# A nanobody interface with an SDR family oxidoreductase

The target is an SDR family oxidoreductase from an Actinomycetes bacterium, possibly a single domain of it.

Target sequence: MTTVIRQRPCNSLDDISRQLREAFLALRQAIATESPVVIVVSAPDLLGQDSLEGAALATGLVGLMRAATFEGSSKGWHVNVLAVNPEEEPAAEMIEIASQHGSLKGQILNLSSGQFGKIVP

Starting nanobody, numbered sequentially rather than by an antibody scheme: QVQLVESGGGLVQAGDSLRLSCAASGRTLLLAEMGWFRQAPGKERERVASIHLFYKTTDYADSVKGRFTISRDNAKRTLYLQMNTLKPEDTAVYYCAALSVTNTEYWGQGTQVTVSS

Folding the sequences together gives this model.
Amino acid sequence: MTTVIRQRPCNSLDDISRQLREAFLALRQAIATESPVVIVVSAPDLLGQDSLEGAALATGLVGLMRAATFEGSSKGWHVNVLAVNPEEEPAAEMIEIASQHGSLKGQILNLSSGQFGKIVP
Amino acid sequence: QVQLVESGGGLVQAGDSLRLSCAASGRTLLLAEMGWFRQAPGKERERVASIHLFYKTTDYADSVKGRFTISRDNAKRTLYLQMNTLKPEDTAVYYCAALSVTNTEYWGQGTQVTVSS
Repeated sequence: MTTVIRQRPCNSLDDISRQLREAFLALRQAIATESPVVIVVSAPDLLGQDSLEGAALATGLVGLMRAATFEGSSKGWHVNVLAVNPEEEPAAEMIEIASQHGSLKGQILNLSSGQFGKIVP
Repeated sequence: QVQLVESGGGLVQAGDSLRLSCAASGRTLLLAEMGWFRQAPGKERERVASIHLFYKTTDYADSVKGRFTISRDNAKRTLYLQMNTLKPEDTAVYYCAALSVTNTEYWGQGTQVTVSS
């Protein structure tokens, strides 16, 4: 059973702090129990195309992904980020790939649509 | 690594239909999006149609809407372009392309479609 840490709408510095704290605690717990996790963020936010708050939160979650994968590496544990458009839900098969596929460790996986030939996260 | 091989091109008359195929092989599980592009002599390459492999959403160039249909057979790892009511202006080299979840682009070598009046 994969835990999904999803970026939620973010309108303030308090929202950024709260969501990063929640993700931090969930990641630390998952490393300790060696539980599978995937982080889902807004692709436009990773590109800085929406708001300062969203961009700060999405980039912060990527930073947590990298640090958590490093911390868990001695146990063979890792986490990945799925970047999606805000109106799109990640497909179940992509959540499975991102959480279980051994060749994907600490990666940003772009699932946003309409990105052919455009700027990508 | 992903390899894309197009087939199904040829010479047809205006009003005819033609179906292009693109066989994908290699690490295709990580592909997020596939599409068809075309390039006529002296023109820039343009997107014809695309499909997201997880959400199944499609997008078409205005010039082909209602005439062309993109689809994929996941079991065979094959992308299709059904081209109906072909016009001389559809004459081009058609390329299959794919984009991975890690933003790597893959391109086929192209197949010629020629539509005579």

All structures and binding outcomes here are computed predictions, not assay results.

## The CDR loops and the target's 93–97 helix

Round 1 makes two binder edits, Phe54Tyr in CDR2 and Glu105Ile in CDR3. Phe54 lies against target Glu93, Met94 and Leu111, while Glu105 grazes target Gly117. Predicted binding improves, and the variant becomes the template for further edits. Tyr54 keeps those partners and adds target Ile97, Ile105 brushes target Ile119, and binder Glu33 gains a hydrogen bond to the backbone of target Phe116. Wider coverage of the helix may help, though neither edit is isolated.

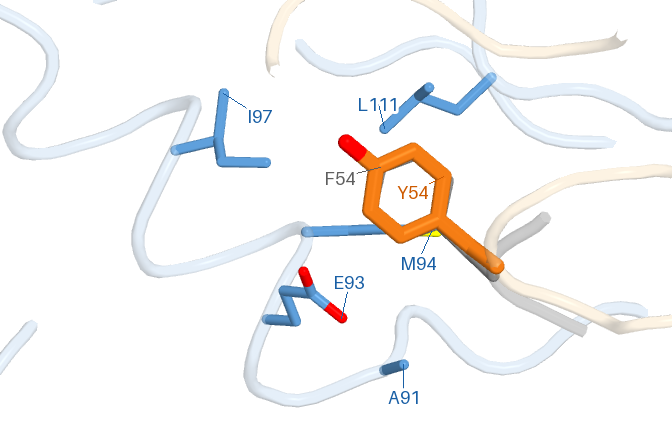
Phe54Tyr beside target Glu93, Met94, Ile97 and Leu111, with the old side chain gray, the new one orange and target residues blue. Only one of the repeated predictions is pictured each time, with dashes for its possible hydrogen bonds; some don't hold up in repeat predictions, and the text doesn't count them.

Round 2 combines Ala97Phe and Val101Tyr in CDR3. Ala97 touches target Phe116, and Val101 meets target Leu109 and Leu111 while pairing its backbone with Asn110. The binder is predicted to bind far more loosely, and the template stays. No reliable complex emerges, possibly because one or both rings crowd sites that held small side chains.

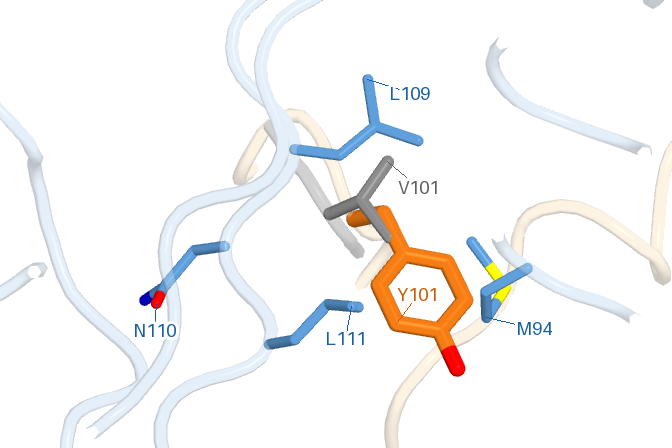
Val101Tyr near target Leu109, Asn110 and Leu111.

## Around target Phe116

Round 3 pairs Gly35Trp in CDR1 with Ala98Met in CDR3, both at residues that only skim target Phe116. The result is a large predicted affinity loss, and both edits are dropped. The binder's placement becomes uncertain; the added bulk could obstruct Phe116 or disturb the nanobody's own packing.

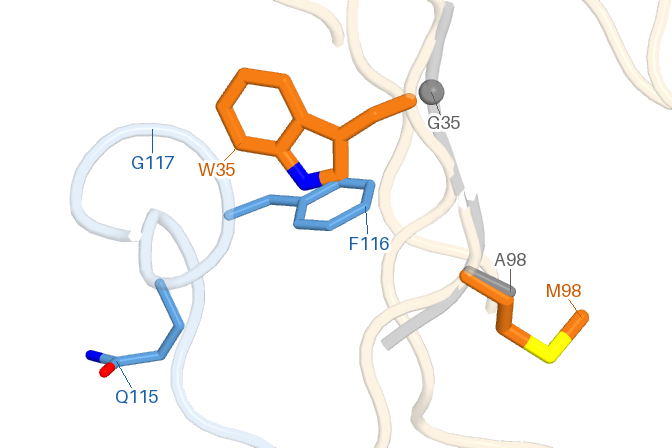
Gly35Trp and Ala98Met laid onto the template's pose, near target Gln115, Phe116 and Gly117.

Round 4 introduces Glu33Leu in CDR1 and the reversion Tyr54Phe. Glu33 rests on target Phe116 and hydrogen-bonds to the backbone there and at Gln115; Tyr54 covers target Glu93, Met94, Ile97 and Leu111. The pair is predicted to make binding much worse and is discarded. No dependable pose is found. Since the starting design docks with Phe54, suspicion falls more on leucine, which offers the target's polar backbone no partner.

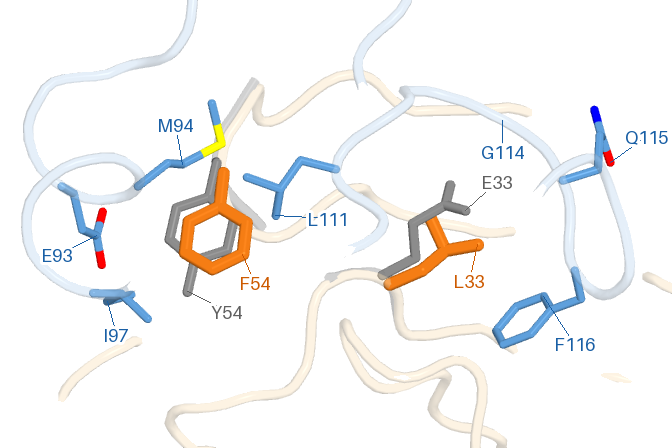
Tyr54Phe and Glu33Leu with target Met94, Ile97, Leu111, Gln115 and Phe116.

## CDR1 and CDR2 along target residues 94–117

Round 5 tests Leu30Ile in CDR1 and Thr57Pro in CDR2. Leu30 contacts target His101 and Leu104, and Thr57 lightly touches target Ser113. Taken together, the edits are predicted to disfavor binding, so the template stands. Ile30 adds target Met94 and Ile97, but Pro57 makes no lasting contact. Binder Tyr55 shifts from target Met94 toward Glu89 and Pro90, and binder Val101 leaves target Leu111. Proline may distort CDR2, although the isoleucine could also be responsible.

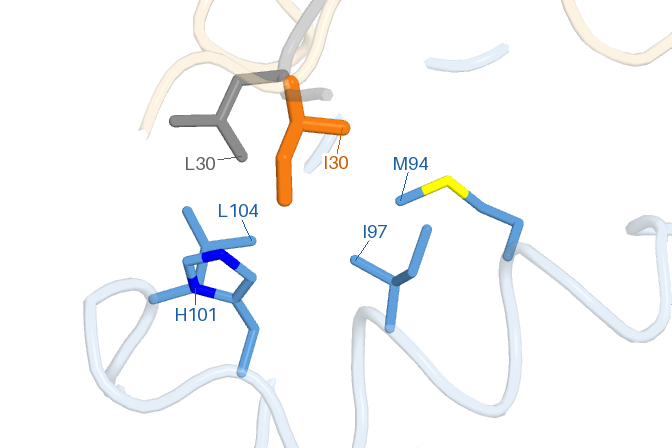
Leu30Ile among target Met94, Ile97, His101 and Leu104.

Round 6 makes Glu33Ser, replacing the residue that hydrogen-bonds to the backbone of target Gln115 and Phe116. Predicted binding remains comparable, and the template keeps Glu33. Serine loses the bonds but still touches target Phe116, suggesting that they are dispensable when a small polar residue takes this place.

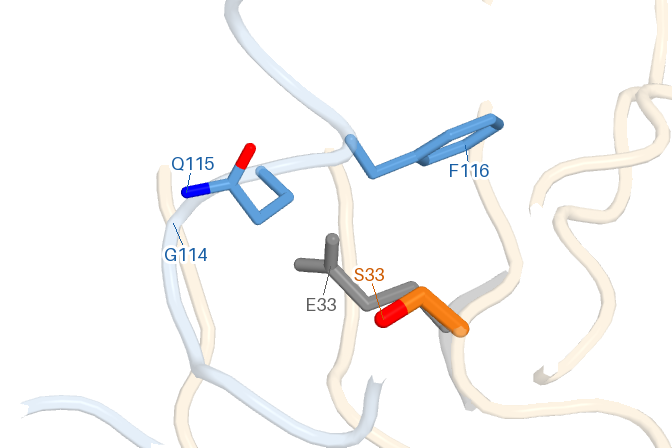
Glu33Ser beside target Gly114, Gln115 and Phe116.

Round 7 applies His52Asp in CDR2, where histidine lies against target Ser113 and hydrogen-bonds to the backbone of Leu111. The binder is expected to bind much more weakly, and His52 stays. The variant has no trustworthy pose. Aspartate is shorter, negatively charged and normally unable to donate a hydrogen bond, so it probably cannot fill the histidine's role.

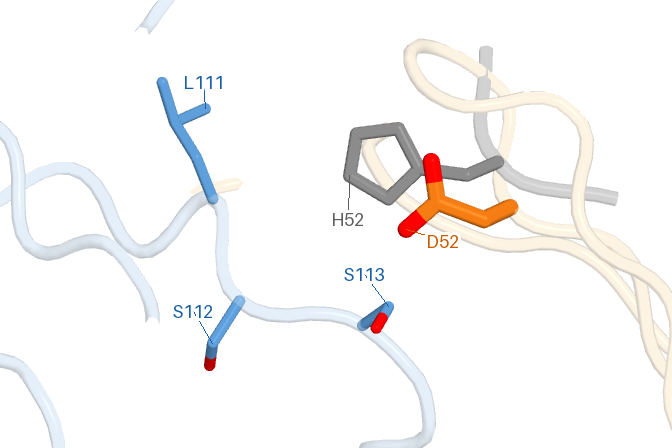
His52Asp next to target Leu111, Ser112 and Ser113.

Round 8 joins Met34Trp in CDR1 with Tyr54Asp. Met34 has only marginal contact with target Phe116, whereas Tyr54 spans target Glu93, Met94, Ile97 and Leu111. Predicted affinity falls sharply, and neither edit is kept. No clear binding mode remains. Aspartate would bring a like charge near target Glu93, and tryptophan may overfill a position that usually faces the nanobody core.

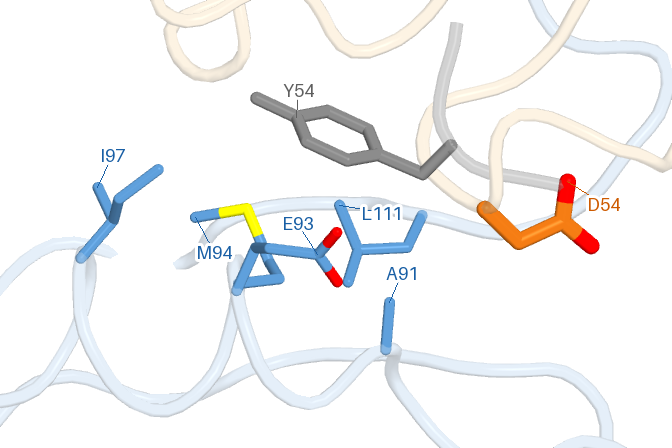
Tyr54Asp with target Glu93, Met94, Ile97 and Leu111.

Round 9 tries Leu30Phe, at the residue touching target His101 and Leu104. In the prediction, the edit makes the binder perform about the same, and the template is unchanged. The ring keeps both neighbors and reaches target Ile97. This site seems to have room for a larger hydrophobic group without rewarding it.

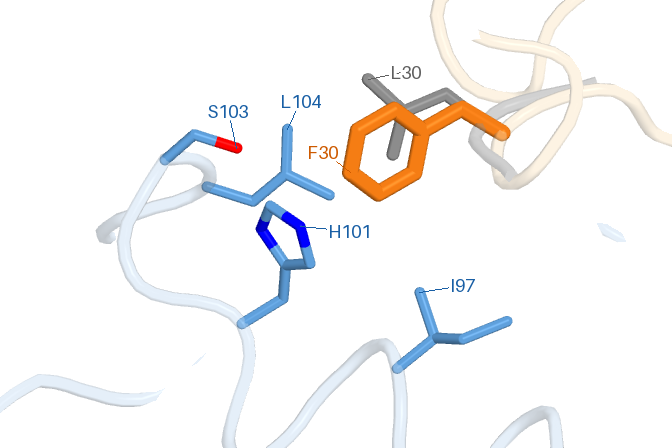
Leu30Phe near target Ile97, His101 and Leu104.

Round 10 makes Glu33Arg, reversing the charge beside the backbone of target Gln115 and Phe116. On its own, the edit is predicted to disfavor binding and is set aside. Arginine still touches target Phe116 but bonds to the backbone of Ser112 and Gly114 instead. Binder His52 loses target Ser113, and binder Leu99 loses target Gln115. Given that serine is tolerated, displaced neighbors are a likelier cause than the missing glutamate bonds.

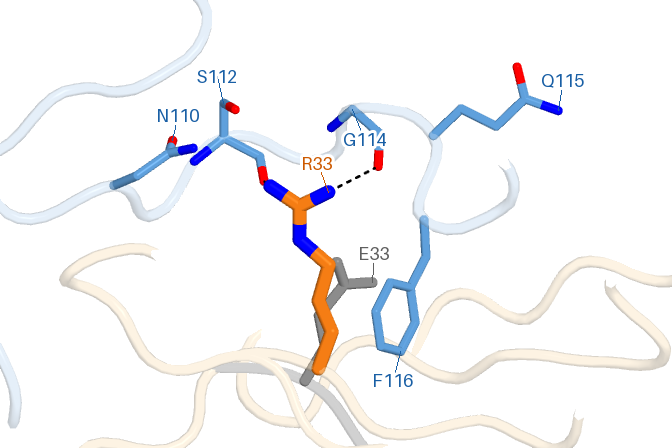
Glu33Arg with target Ser112, Gly114, Gln115 and Phe116.

Round 11 places Gly35Arg where glycine just reaches target Phe116. Computed binding deteriorates greatly, so Gly35 remains. The complex is no longer placed reliably. Together with the Gly35Trp variant, this suggests there is little room here for a large side chain.

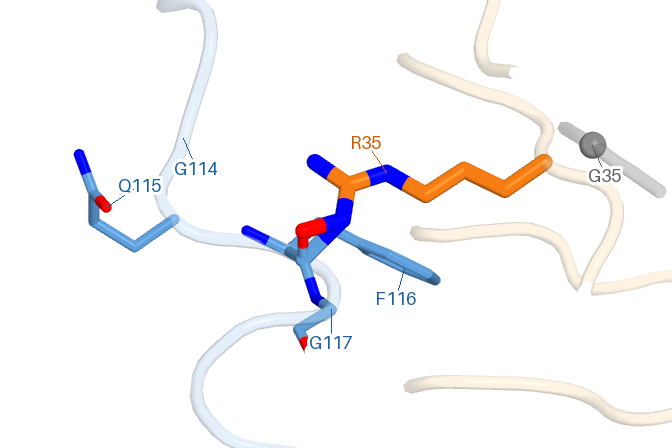
Gly35Arg beside target Gly114, Gln115, Phe116 and Gly117.

## The target's helix face and nearby strand

Round 12 combines Arg27Lys in CDR1 with Tyr54Ile. Arg27 grazes target Ser103, and Tyr54 sits on target Glu93, Met94, Ile97 and Leu111. The binder is predicted to bind more loosely, and the template holds. Lys27 has no persistent partner, and Ile54 only brushes target Ala91, Met94 and Leu111, although binder Leu29 gains target Ile97. A short branched side chain probably covers this surface less well than a ring.

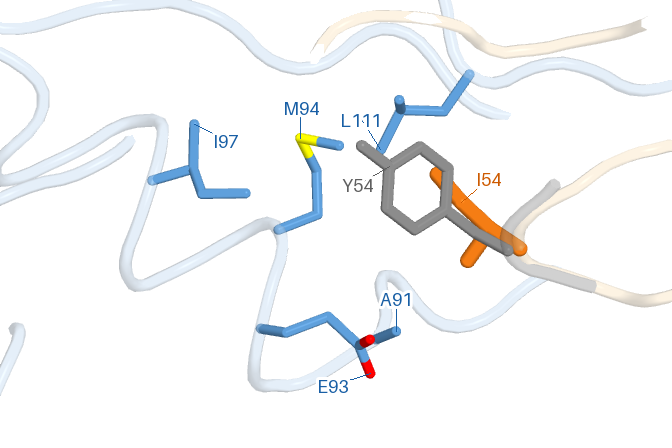
Tyr54Ile near target Ala91, Glu93, Met94, Ile97 and Leu111.

Round 13 pairs Glu33Ile with His52Asn. Glu33 hydrogen-bonds to the target backbone at Gln115 and Phe116, and His52 does so at Leu111. A large affinity loss is predicted, and the pair is dropped. No credible pose results. Isoleucine is nonpolar and asparagine may lack the histidine's reach, but their effects cannot be separated.

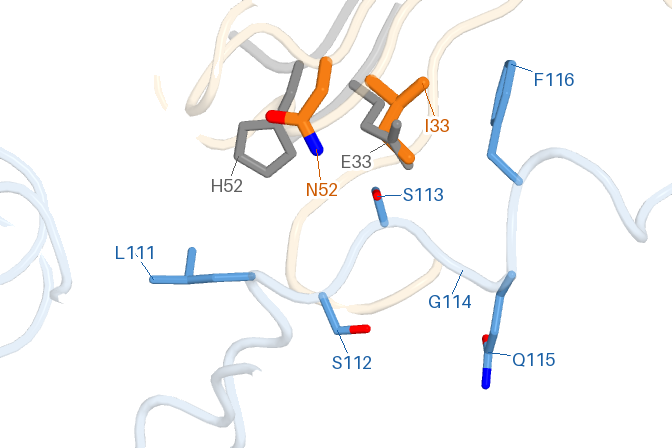
Glu33Ile and His52Asn along target residues Leu111 to Phe116.

Round 14 tests Tyr54Arg and Val101Phe. Tyr54 lies on the target helix around Met94, and Val101 on target Leu109 and Leu111. The edits are predicted to make binding far worse and are not carried forward. Docking is again uncertain. As in round 2, a ring at binder position 101 may be too bulky, though arginine could also fit the largely nonpolar helix patch poorly.

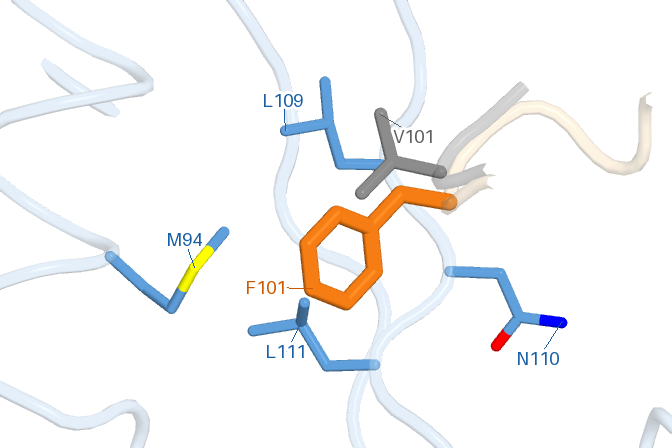
Val101Phe with target Met94, Leu109, Asn110 and Leu111.

Round 15 brings together Glu33Leu and Tyr54Asp, replacing the residues against target Phe116 and the Glu93–Ile97 helix, respectively. In combination, they are predicted to disfavor binding strongly, and the template stays. The model settles on no arrangement. Each edit has appeared in another poorly performing pair, so either or both may be at fault.

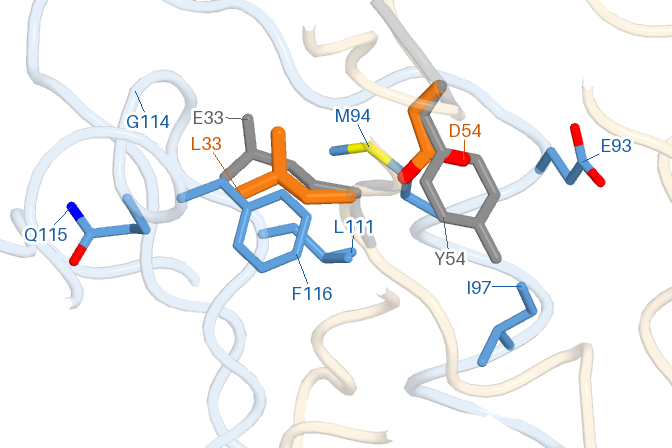
Glu33Leu and Tyr54Asp laid onto the template's pose, near target Glu93, Met94, Leu111, Gln115 and Phe116.

## Target Phe116, Leu111 and the 84–90 segment

Round 16 makes Ala97Asp, at the small CDR3 residue against target Phe116. Predicted binding deteriorates severely, and alanine is retained. No convincing complex forms, plausibly because a carboxylate is costly to bury against an aromatic ring. With round 2, this points to a need for something small and nonpolar.

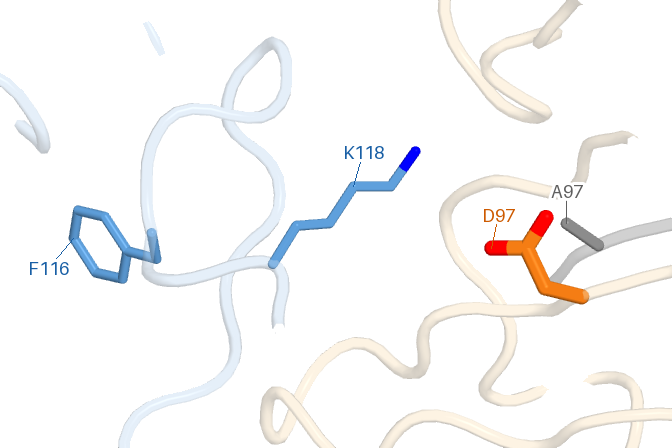
Ala97Asp near target Phe116 and Lys118.

Round 17 combines Tyr55Phe in CDR2 with Val101Met. Tyr55 contacts target Glu88 and Met94, while Val101 contacts target Leu109 and Leu111. The binder is predicted to bind more tightly, and this variant becomes the template. Phe55 adds target Val84, and Met101 adds target Ile97 while preserving the backbone bond to target Asn110. Binder Leu29 also gains target Ile97, though binder Leu30 leaves target His101. Both edits plausibly extend nonpolar packing, with flexible methionine perhaps fitting where rings do not, but the credit cannot be divided.

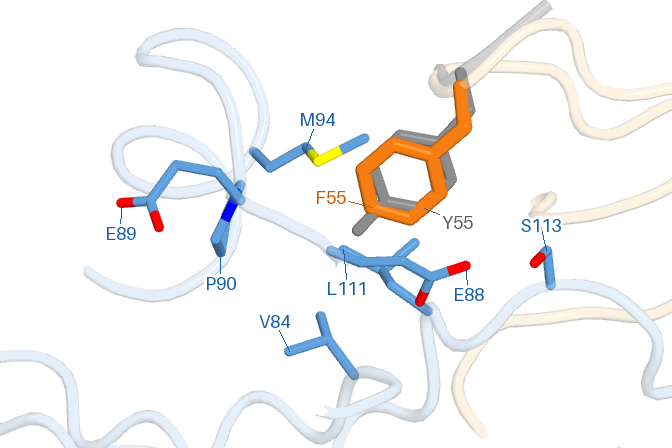
Tyr55Phe among target Val84, Glu88, Glu89, Pro90 and Met94.

Round 18 applies Phe55Ile together with Leu99Met in CDR3. Phe55 touches target Val84, Glu88 and Met94, and Leu99 touches target Gln115, Phe116 and Ile119. Predicted affinity drops steeply, and both edits are discarded. Met99 keeps the leucine's partners, but Ile55 retains only target Glu88, and binder Glu33 loses its bond to target Phe116. The missing ring is the likelier cause, though it is not tested alone.

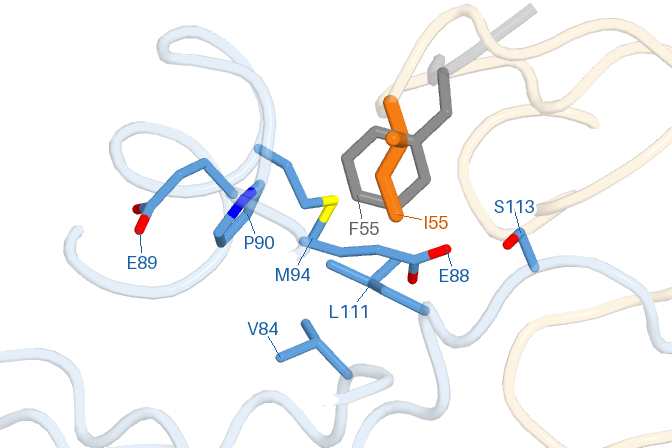
Phe55Ile with target Val84, Glu88, Pro90 and Met94.

Round 19 makes Ala32Phe in CDR1, where alanine only grazes target Asn110 and Leu111. The edit is predicted to make the binder bind better and joins the template. Phe32 packs against target Leu111 and Gln115, and binder Leu30 regains target His101. Binder His52 and Tyr54 give up packing on target Leu111, and Tyr54 also leaves target Ile97. The ring seems to fill underused space well enough to outweigh those losses.

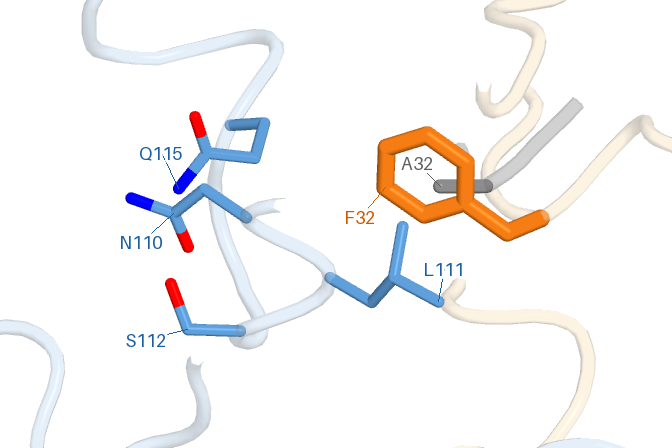
Ala32Phe beside target Asn110, Leu111, Ser112 and Gln115.

## The assembled interface

The best design is the round 19 variant, carrying Ala32Phe, Phe54Tyr, Tyr55Phe, Val101Met and Glu105Ile. It is predicted to bind far better than the starting nanobody, although confidence in its modelled interface is only moderate.

Final sequence: QVQLVESGGGLVQAGDSLRLSCAASGRTLLLFEMGWFRQAPGKERERVASIHLYFKTTDYADSVKGRFTISRDNAKRTLYLQMNTLKPEDTAVYYCAALSMTNTIYWGQGTQVTVSS

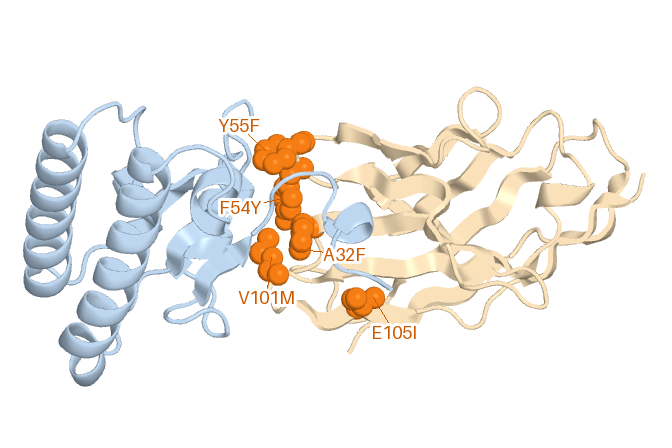
The final complex, with the target pale blue, the binder pale orange and side chains that differ from the start as orange spheres.

## What this target wants from a binder

The predictions favor a close enclosure of target Phe116, lined by binder Glu33, Phe37, Arg47, Ser50, Ala97 and Leu99, with Gly35 left small. Binder position 33 suits glutamate or serine, and position 52 suits a histidine that bonds to the backbone of target Leu111.

They also favor broad nonpolar coverage of target Val84, Met94, Ile97 and Leu111, supplied by aromatic residues at binder positions 32, 54 and 55 and a flexible methionine at 101. Of these, only Phe32 is supported by a single edit. Binder position 30 accepts leucine or phenylalanine.

Single edits argue against arginine at binder positions 33 and 35 and aspartate at 52 and 97. Paired edits, less conclusively, argue against branched hydrophobic residues at 33, rings at 97 and 101, proline at 57, added bulk at 34 and 98, and removing the rings at 54 and 55.